# Antibody side-chain changes against a sugar metabolism cluster protein

The site on this sugar metabolism cluster protein posed a problem of mixed chemistry. Exposed aromatic rings lay among acidic and basic side chains, across strands and loops, so a binder had to cover nonpolar surface while accommodating neighbouring charges of both signs.

Target sequence: MADDDEGANLLIEVTKDFGETYAEVQAWAVPPSDRYPDGIKYSMQYGTTDGKTIIRYDNFPDHPGAAPHHKHLSNGKIEDIEFSGLEALYDRFKQEVRDHGEHW

Starting antibody Fv: VH: EVQLVQSGAEVKKPGESLKISCKGSGYSITDLIIGWVRQMPGKGLEWMGMIDPLDSEIRYSPSFQGQVTISADKSITTAYLQWSSLKASDTAMYYCARDTYGDKIYTLDPWGQGTLVTVSS VL: DIVMTQTPLSSPVTLGQPASISCRSSQSLVDSKGNNFLSWLQQRPGQPPRLLIYKASNRASGVPDRFSGSGAGTDFTLKISRVEAEDVGVYYCMQSLEFPYTFGGGTKVEIK

Computed backbone of the complex, before any changes:
């Protein structure tokens, strides 16, 4: 109930502790809009405990013309990603974290 | 009425920490993306960064990355701007403003009343 | 970062006369849908900024029709058809096409 905001419903909330690294995943159902045309807002973060991002997936647009779904890399590069649904994207994110050597 | 209300003016010494706030009244959390803007005395406006309080998604201006911390508490619809160690050069007016990207206006509206931060020995 | 250049720096104006403020961006502010991500803000003395114009030419709610915005791409203009005493302040253009959002240096409008 505390996380039941007007027009937003929590779909995923996962935190994983790998020691010196971590993963955090949140996904919300939100009203469809120009910012979130799929009606979903998510962030999937894999980073170091001292605050560096290794891989981040999100659909927060960096500008109006940007592809809504993208990933951020540790070198600051942003890449567009295909969206075939939240579940598929979450599975893909988990696999990338495993490819970095984590047990997930 | 919907509005952004900021915490009161601060007088601090160099090296002290500070956390100022911006509370959104009357907004749905899904419509409350908050940006922070600095205005140094007699100078123009500088965008510092933004946060979505729903999930704490943050973007920093490169000029402010590592210099300040932006955070939020979605349960009270409030965003924060924080310094761990203030410098005299942090003396400025700090505004919060709502990012209107999702409602097809694509700008900053409304603006909070501002928080004056004065850092001197 | 997109650099925003505003001219003039100061615009002293006789009451009732027009004022014109120019803003130029270092790159196009238009998206693939033809929207120009340029806003004009007014900051009256001692007050926070206030939105006047968004998407280059749209007046915000409550903004008098003596304010108009025009331009596209990299060149934008704010016009005040008849300056009133309440229009004294500093005007800023702002781009919101991409982060970081950036502002012009400001134009001070004052009554002479």
């Amino acid at each position: 109930m505390a996380d039941d905001d007007e027009g937003a419903n929590l779909l995923i909330e996962v935190t994983k502790d790998f020691g010196e690294t971590y993963a955090e995943v949140q996904a919300w159902a939100v009203p469809p809009s120009d910012r979130y045309p799929d009606g979903i807002k998510y962030s999937m973060q894999y980073g170091t405990t001292d605050g560096k991002t290794i891989i981040r997936y999100d659909n927060f647009p960096d500008h109006p013309g940007a592809a809504p779904h993208h990933k951020h890399l540790s070198n600051g590069k942003i890449e567009d990603i295909e969206f075939s649904g939240l579940e598929a994207l979450y599975d893909r994110f988990k696999q990338e974290v495993r490819d970095h050597g984590e047990h997930w | 009425e919907v509005q952004l209300v900021q915490s009161g003016a601060e007088v601090k010494k160099p090296g002290e920490s500070l956390k100022i706030s911006c509370k959104g009244s009357g907004y749905s959390i899904t419509d409350l993306i908050i940006g922070w803007v600095r205005q140094m005395p007699g100078k123009g406006l500088e965008w510092m960064g933004m946060i979505d309080p729903l999930d704490s998604e943050i973007r920093y201006s490169p000029s402010f990355q590592g210099q300040v911390t932006i955070s939020a508490d979605k349960s009270i619809t409030t965003a924060y701007l924080q310094w761990s160690s203030l410098k005299a050069s942090d003396t400025a007016m700090y505004y919060c403003a709502r990012d209107t990207y999702g409602d097809k206006i694509y700008t900053l509206d409304p603006w909070g009343q501002g928080t004056l931060v004065t850092v001197s020995s | 970062d997109i650099v925003m250049t505003q001219t003039p720096l100061s615009s002293p104006v006789t009451l009732g006369q027009p004022a014109s403020i120019s803003c130029r961006s270092s790159q196009s502010l238009v998206d693939s849908k033809g929207n120009n991500f340029l806003s004009w803000l007014q900051q009256r003395p001692g007050q926070p900024p206030r939105l006047l114009i968004y998407k280059a030419s749209n007046r915000a709610s409550g903004v008098p029709d003596r304010f108009s915005g025009s331009g596209a791409g990299t060149d934008f203009t704010l016009k005040i058809s008849r300056v009133e005493a309440e229009d004294v302040g500093v005007y800023y253009c702002m781009q919101s096409l991409e982060f970081p959002y950036t502002f012009g240096g400001g134009t001070k409008v004052e009554i002479k």

Residues were numbered sequentially along each chain, without an antibody numbering scheme. All structures and binding outcomes were computed predictions, not experimental observations. Each trial was built on and compared with the template, the best design up to that point.

## Trial 1

Heavy-chain L54F, combined with light-chain F37I and E98R, was predicted to bind far worse than the starting template. Heavy-chain L54 had rested against target A8 and W28, light-chain F37 against target P64, and light-chain E98 against target H63. The variant could not be placed reliably on the target, and no single change could be blamed.

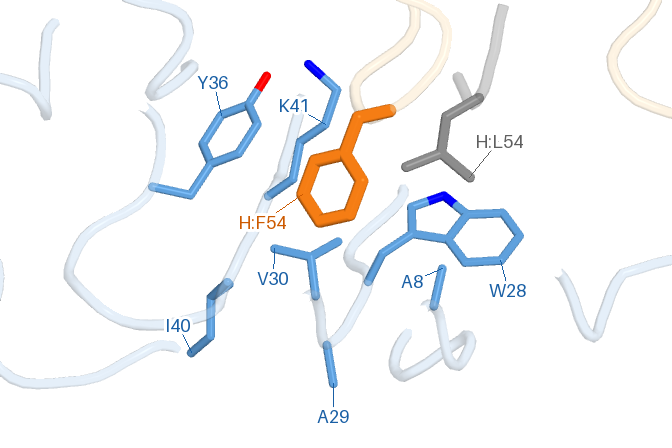
Heavy-chain L54F is overlaid on the template pose near target A8, W28 and V30, with the old side chain gray, the new one orange and target residues blue. In every panel, a dashed line is a polar contact in that particular model; a bond that most other predictions lack is treated as absent in the text.

## Trial 2

Heavy-chain T107G was predicted to be neutral and was not kept. Neither threonine nor glycine at this CDR-H3 position made persistent contact with the target, which probably explained why the side chain was dispensable.

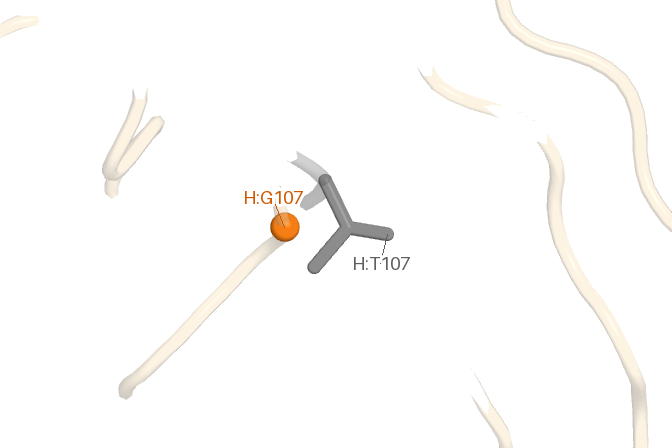
Heavy-chain T107G is shown with no target residue near enough to draw.

## Trial 3

With light-chain E98Q, predicted binding was essentially unchanged, and the template stood. The CDR-L3 glutamate had leaned on target H63, whereas glutamine only grazed target D62 and H63. Neither the charge nor the closer packing appeared to contribute much.

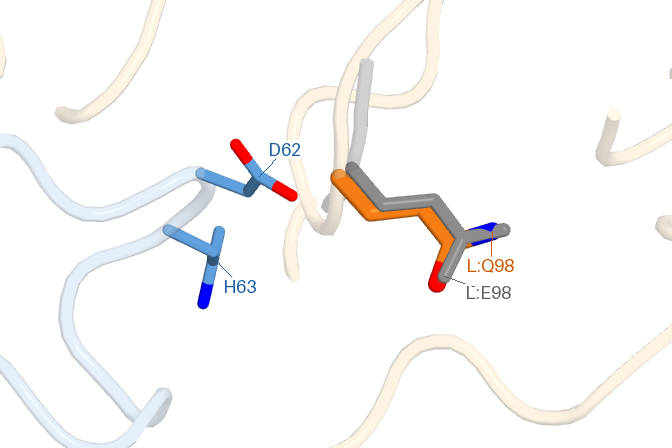
Light-chain E98Q is shown beside target D62 and H63.

## Trial 4

Heavy-chain E57P scored below the template and was discarded. The CDR-H2 glutamate had formed a salt bridge with target R56 and packed against target F60, although it lay close to the like-charged target D58. No dependable arrangement emerged for the variant. Proline removed the charge and may also have distorted the backbone.

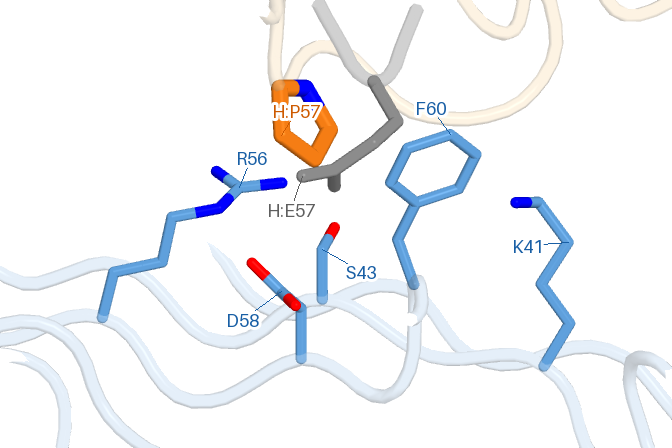
Heavy-chain E57P is shown with target R56, D58 and F60.

## Trial 5

Predicted binding was greatly reduced by heavy-chain L54V, so leucine stayed. Its contacts with target A8 and W28 gave way to an uncertain pose. Valine is also nonpolar, but shorter and branched nearer the backbone, which suggested that this CDR-H2 position depended on reach and shape as well as hydrophobicity.

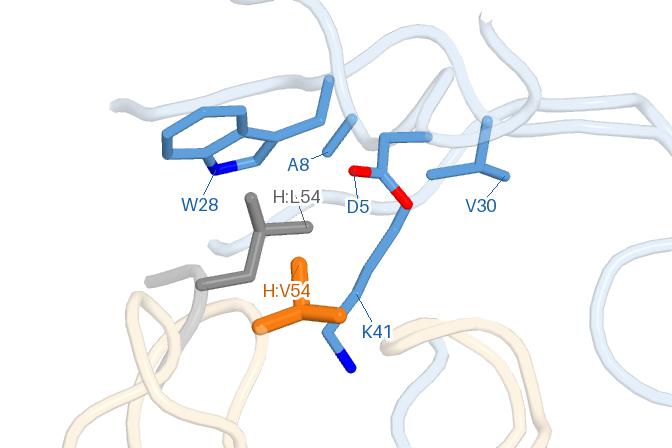
Heavy-chain L54V is shown near target A8, W28 and V30.

## Trial 6

Heavy-chain R59I was predicted to be deleterious and was dropped. Despite lying near target R56, the CDR-H2 arginine had formed salt bridges with target D58 and D62 while covering F60. The isoleucine variant could not be positioned with confidence, plausibly because a hydrocarbon side chain offered those aspartates no partner.

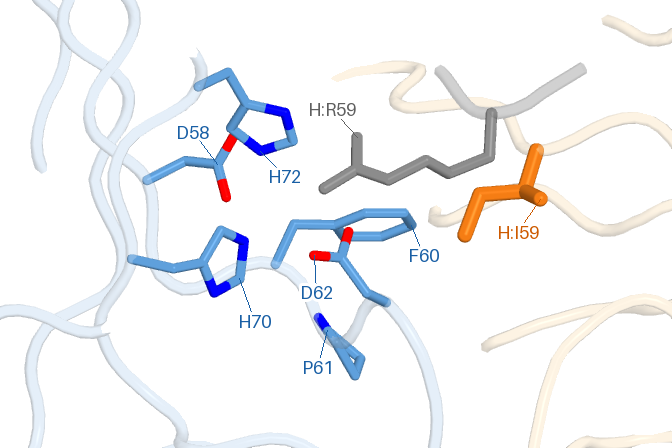
Heavy-chain R59I is shown with target D58, F60 and D62.

## Trial 7

Light-chain F99T was predicted to bind better and became the template. Phenylalanine in CDR-L3 had touched target F60 and D62, while threonine kept only D62.

Elsewhere, heavy-chain R59 gained packing against target D62, the backbone of heavy-chain T100 hydrogen-bonded to target R35, and heavy-chain I105 reached target D34. Heavy-chain Y101 lost contact with target P64. A small polar residue may have suited the aspartate better and let neighbouring loops settle.

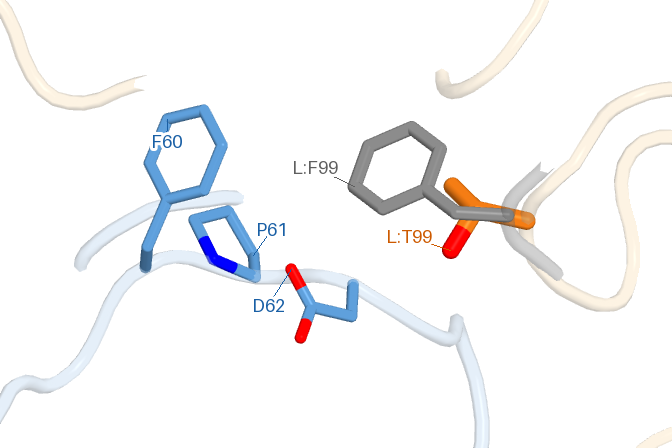
Light-chain F99T is shown beside target F60, P61 and D62.

## Trial 8

Together, heavy-chain S28D, T100H and Y106R scored far below the template and were rejected. Heavy-chain S28 had hydrogen-bonded to the backbone of target E6, and the heavy-chain T100 backbone to target R35, while heavy-chain Y106 had lain against target R35 and P64. The variant had no trustworthy pose, and the effects of its changes could not be separated.

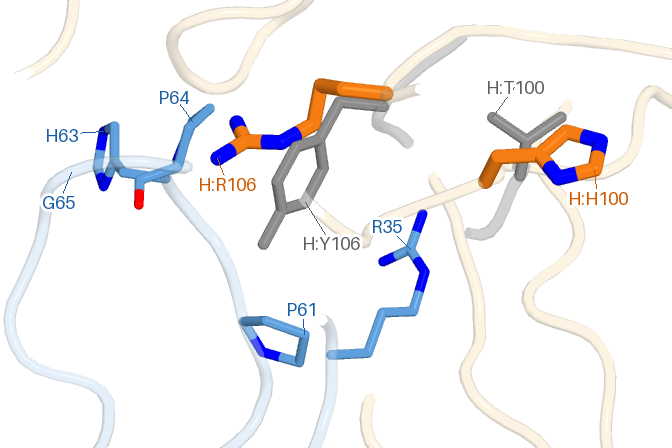
Heavy-chain Y106R and T100H are overlaid on the template pose near target R35, P61 and P64.

## Trial 9

Heavy-chain I105V made the design less likely to bind, by the model, and was not retained. Isoleucine in CDR-H3 had packed against target D34 and R35, but valine, one carbon shorter, held no lasting contact. The heavy-chain T100 hydrogen bond to target R35 also disappeared.

Heavy-chain R59 gained a hydrogen bond to the target F60 backbone, and heavy-chain Y101 gained packing against target P61 and P64, apparently without compensating.

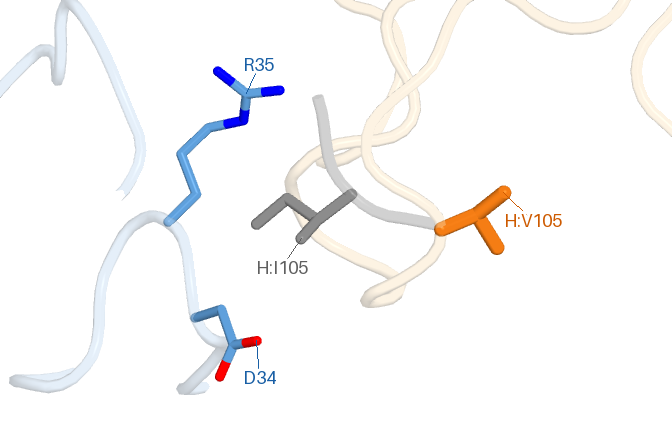
Heavy-chain I105V is shown with target D34 and R35.

## Trial 10

Heavy-chain R59M and G102Y with light-chain T99H reduced predicted binding, leaving the template in place. Methionine still touched target D62 but lacked arginine's salt bridges and its contact with target F60. Glycine had brushed target D34, whereas tyrosine found no steady partner. Histidine kept contact with target D62, hydrogen-bonded to its backbone and reached target P64.

Heavy-chain T100 and I105 also lost their hold on the target D34–R35 loop. The missing salt bridges were a plausible cause, though not isolated here.

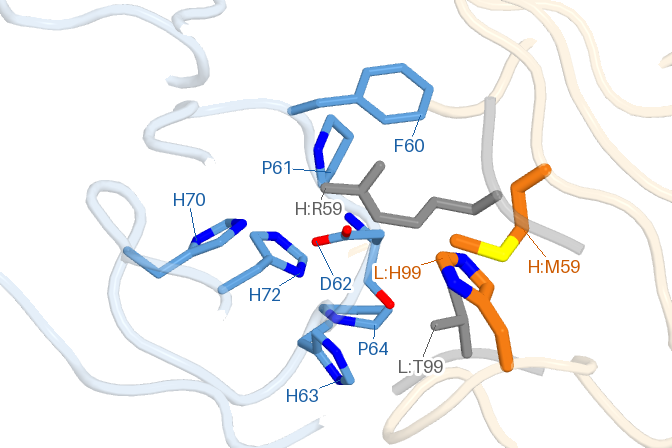
Heavy-chain R59M and light-chain T99H are shown with target F60, D62 and P64.

## Trial 11

Heavy-chain L54E was predicted to be strongly deleterious and was discarded. Leucine had lain against target W28, and the glutamate variant yielded no reliable complex. Burying a carboxylate against the tryptophan ring would probably have cost hydration with little return.

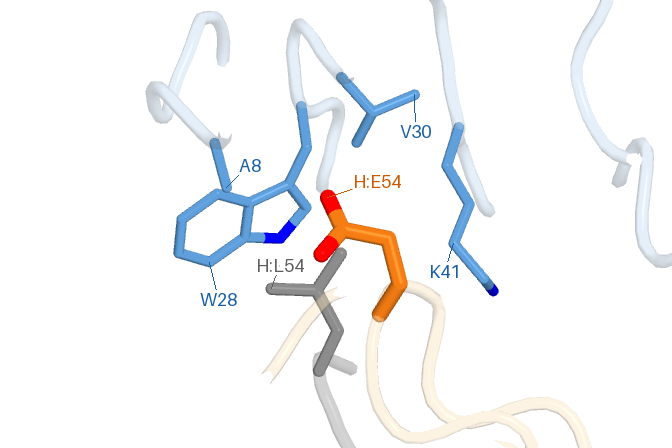
Heavy-chain L54E is overlaid on the template pose near target A8, W28 and K41.

## Trial 12

The heavy-chain S28Y variant was predicted to bind far worse, and serine was retained. This CDR-H1 residue had hydrogen-bonded to the target E6 backbone. Tyrosine carries its hydroxyl much farther out and may not have fitted, but its placement was uncertain, and the contacts did not fully explain so large a decline.

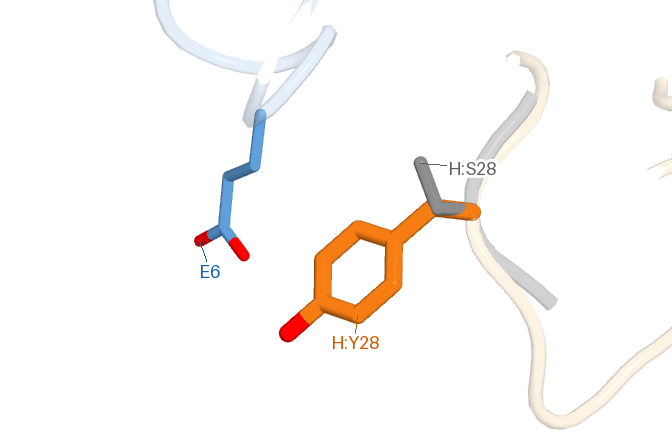
Heavy-chain S28Y is overlaid on the template pose beside target E6.

## Trial 13

Heavy-chain D52S, L54I and R59G jointly scored far below the template and were dropped. The aspartate had paired with target K41, hydrogen-bonded to target Y36 and touched target F60. Leucine had covered target W28, and arginine had bridged target D58 and D62. No credible pose remained, probably because charge pairing and nonpolar fit in CDR-H2 were disturbed together.

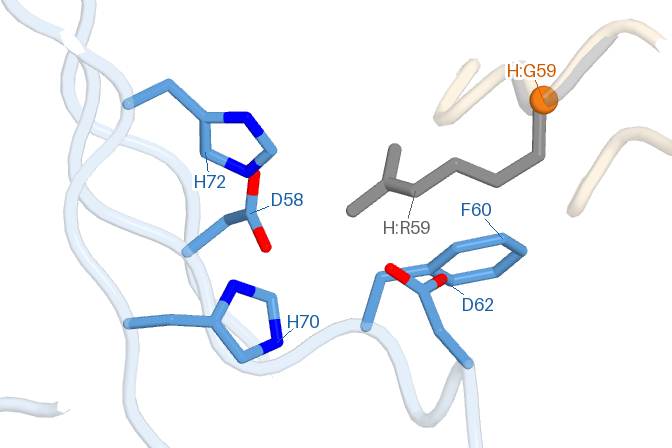
Heavy-chain R59G is overlaid on the template pose near target D58, F60 and D62.

## Trial 14

On its own, heavy-chain Y106R was predicted to bind worse and was not adopted. Arginine kept tyrosine's contact with target P64 and hydrogen-bonded to the target P61 backbone, but no longer touched target R35. Heavy-chain D99 lost its salt bridge to that residue, and heavy-chain I105 lost its packing against target D34 and R35. An added positive charge may have been unwelcome near the target arginine.

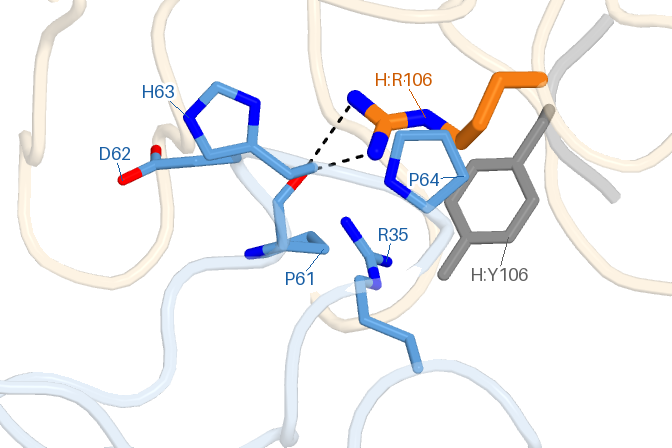
Heavy-chain Y106R is shown with target R35, P61 and P64.

## Trial 15

Predicted binding was improved by heavy-chain D99Y, which entered the template. The change exchanged a salt bridge with target R35 for glancing contact with target P61 and P64. Heavy-chain E57 gained a salt bridge with target K41, heavy-chain Y101 packed against target P61, and light-chain Y101 hydrogen-bonded to the target D62 backbone.

The benefit therefore seemed largely indirect. Heavy-chain T100 and I105 again lost their contacts with the target D34–R35 loop, so those losses alone were an incomplete explanation for earlier declines.

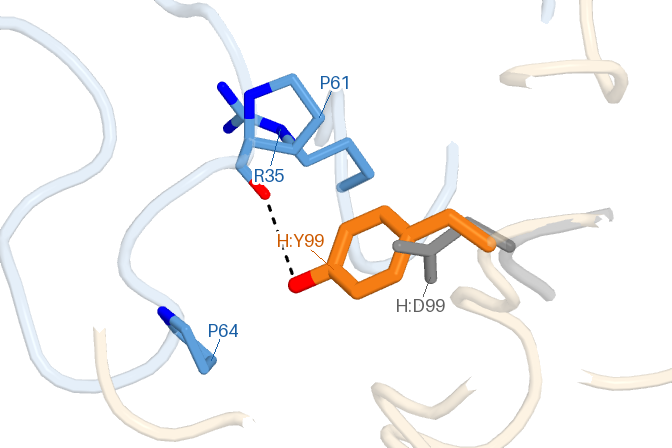
Heavy-chain D99Y is shown with target R35, P61 and P64.

## Trial 16

Heavy-chain Y101G and K104D with light-chain F37Y scored above the template and were carried forward. Glycine only skimmed target R35 and P61, where tyrosine had packed, and aspartate gave up lysine's contact with target D34. Light-chain Y37 preserved the contact with target P64.

Heavy-chain Y99 newly packed against target D62, perhaps because removing a nearby ring gave it room. The contacts otherwise explained little, and no change could be credited individually.

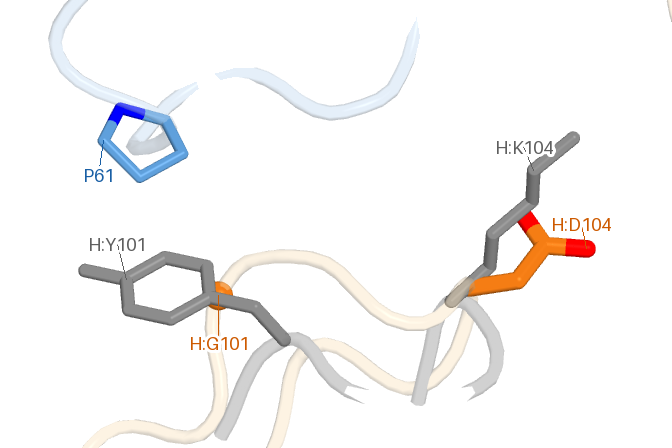
Heavy-chain Y101G and K104D are shown near target P61, with the previous binder overlaid on the variant's pose.

## The resulting design and what the predictions favored

The trial 16 variant was the best overall and was predicted to bind far better than the start, with moderate confidence in its modelled interface. It carried heavy-chain D99Y, Y101G and K104D, and light-chain F37Y and F99T.

Final design: VH: EVQLVQSGAEVKKPGESLKISCKGSGYSITDLIIGWVRQMPGKGLEWMGMIDPLDSEIRYSPSFQGQVTISADKSITTAYLQWSSLKASDTAMYYCARYTGGDDIYTLDPWGQGTLVTVSS VL: DIVMTQTPLSSPVTLGQPASISCRSSQSLVDSKGNNYLSWLQQRPGQPPRLLIYKASNRASGVPDRFSGSGAGTDFTLKISRVEAEDVGVYYCMQSLETPYTFGGGTKVEIK

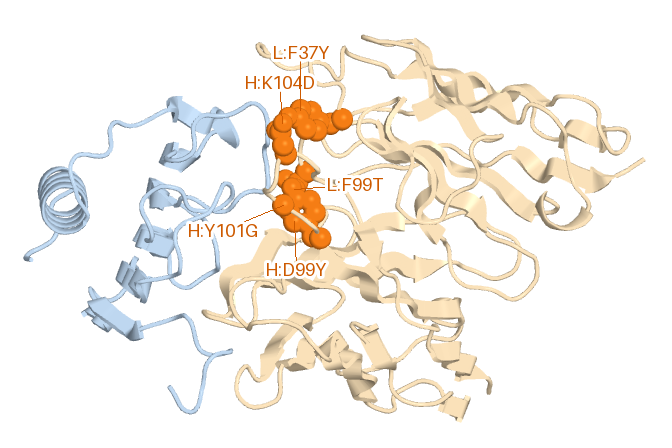
The whole complex is shown with the target pale blue, the binder pale orange and side chains differing from the start as orange spheres.

The predictions favored a CDR-H2 that matched both shape and charge. Heavy-chain L54 covered target A8 and W28, and every variant replacing it scored far lower. Acidic heavy-chain D52, D55 and E57 paired with target K41, with E57 also reaching target R56, while basic heavy-chain R59 engaged target D58 and D62. Nonpolar heavy-chain I33 and M50 covered target F60, and heavy-chain T30 and D31 held target R35, although these four were never varied.

Along the target P61–P64 loop, the preferred design combined rings against prolines with polar groups near the backbone. Heavy-chain Y99 met target P61, heavy-chain Y106 and light-chain Y37 met target P64, and light-chain T99 and Y101 met target D62.

On the heavy chain, the predictions argued against shortening or charging L54, proline at 57, removing the charge at 59, tyrosine at 28, valine at 105 and arginine at 106. They favored preserving the leucine and ion pairs of CDR-H2 while fitting the CDR3 loops to the target's proline-containing loop, even at the cost of some contacts with target D34 and R35.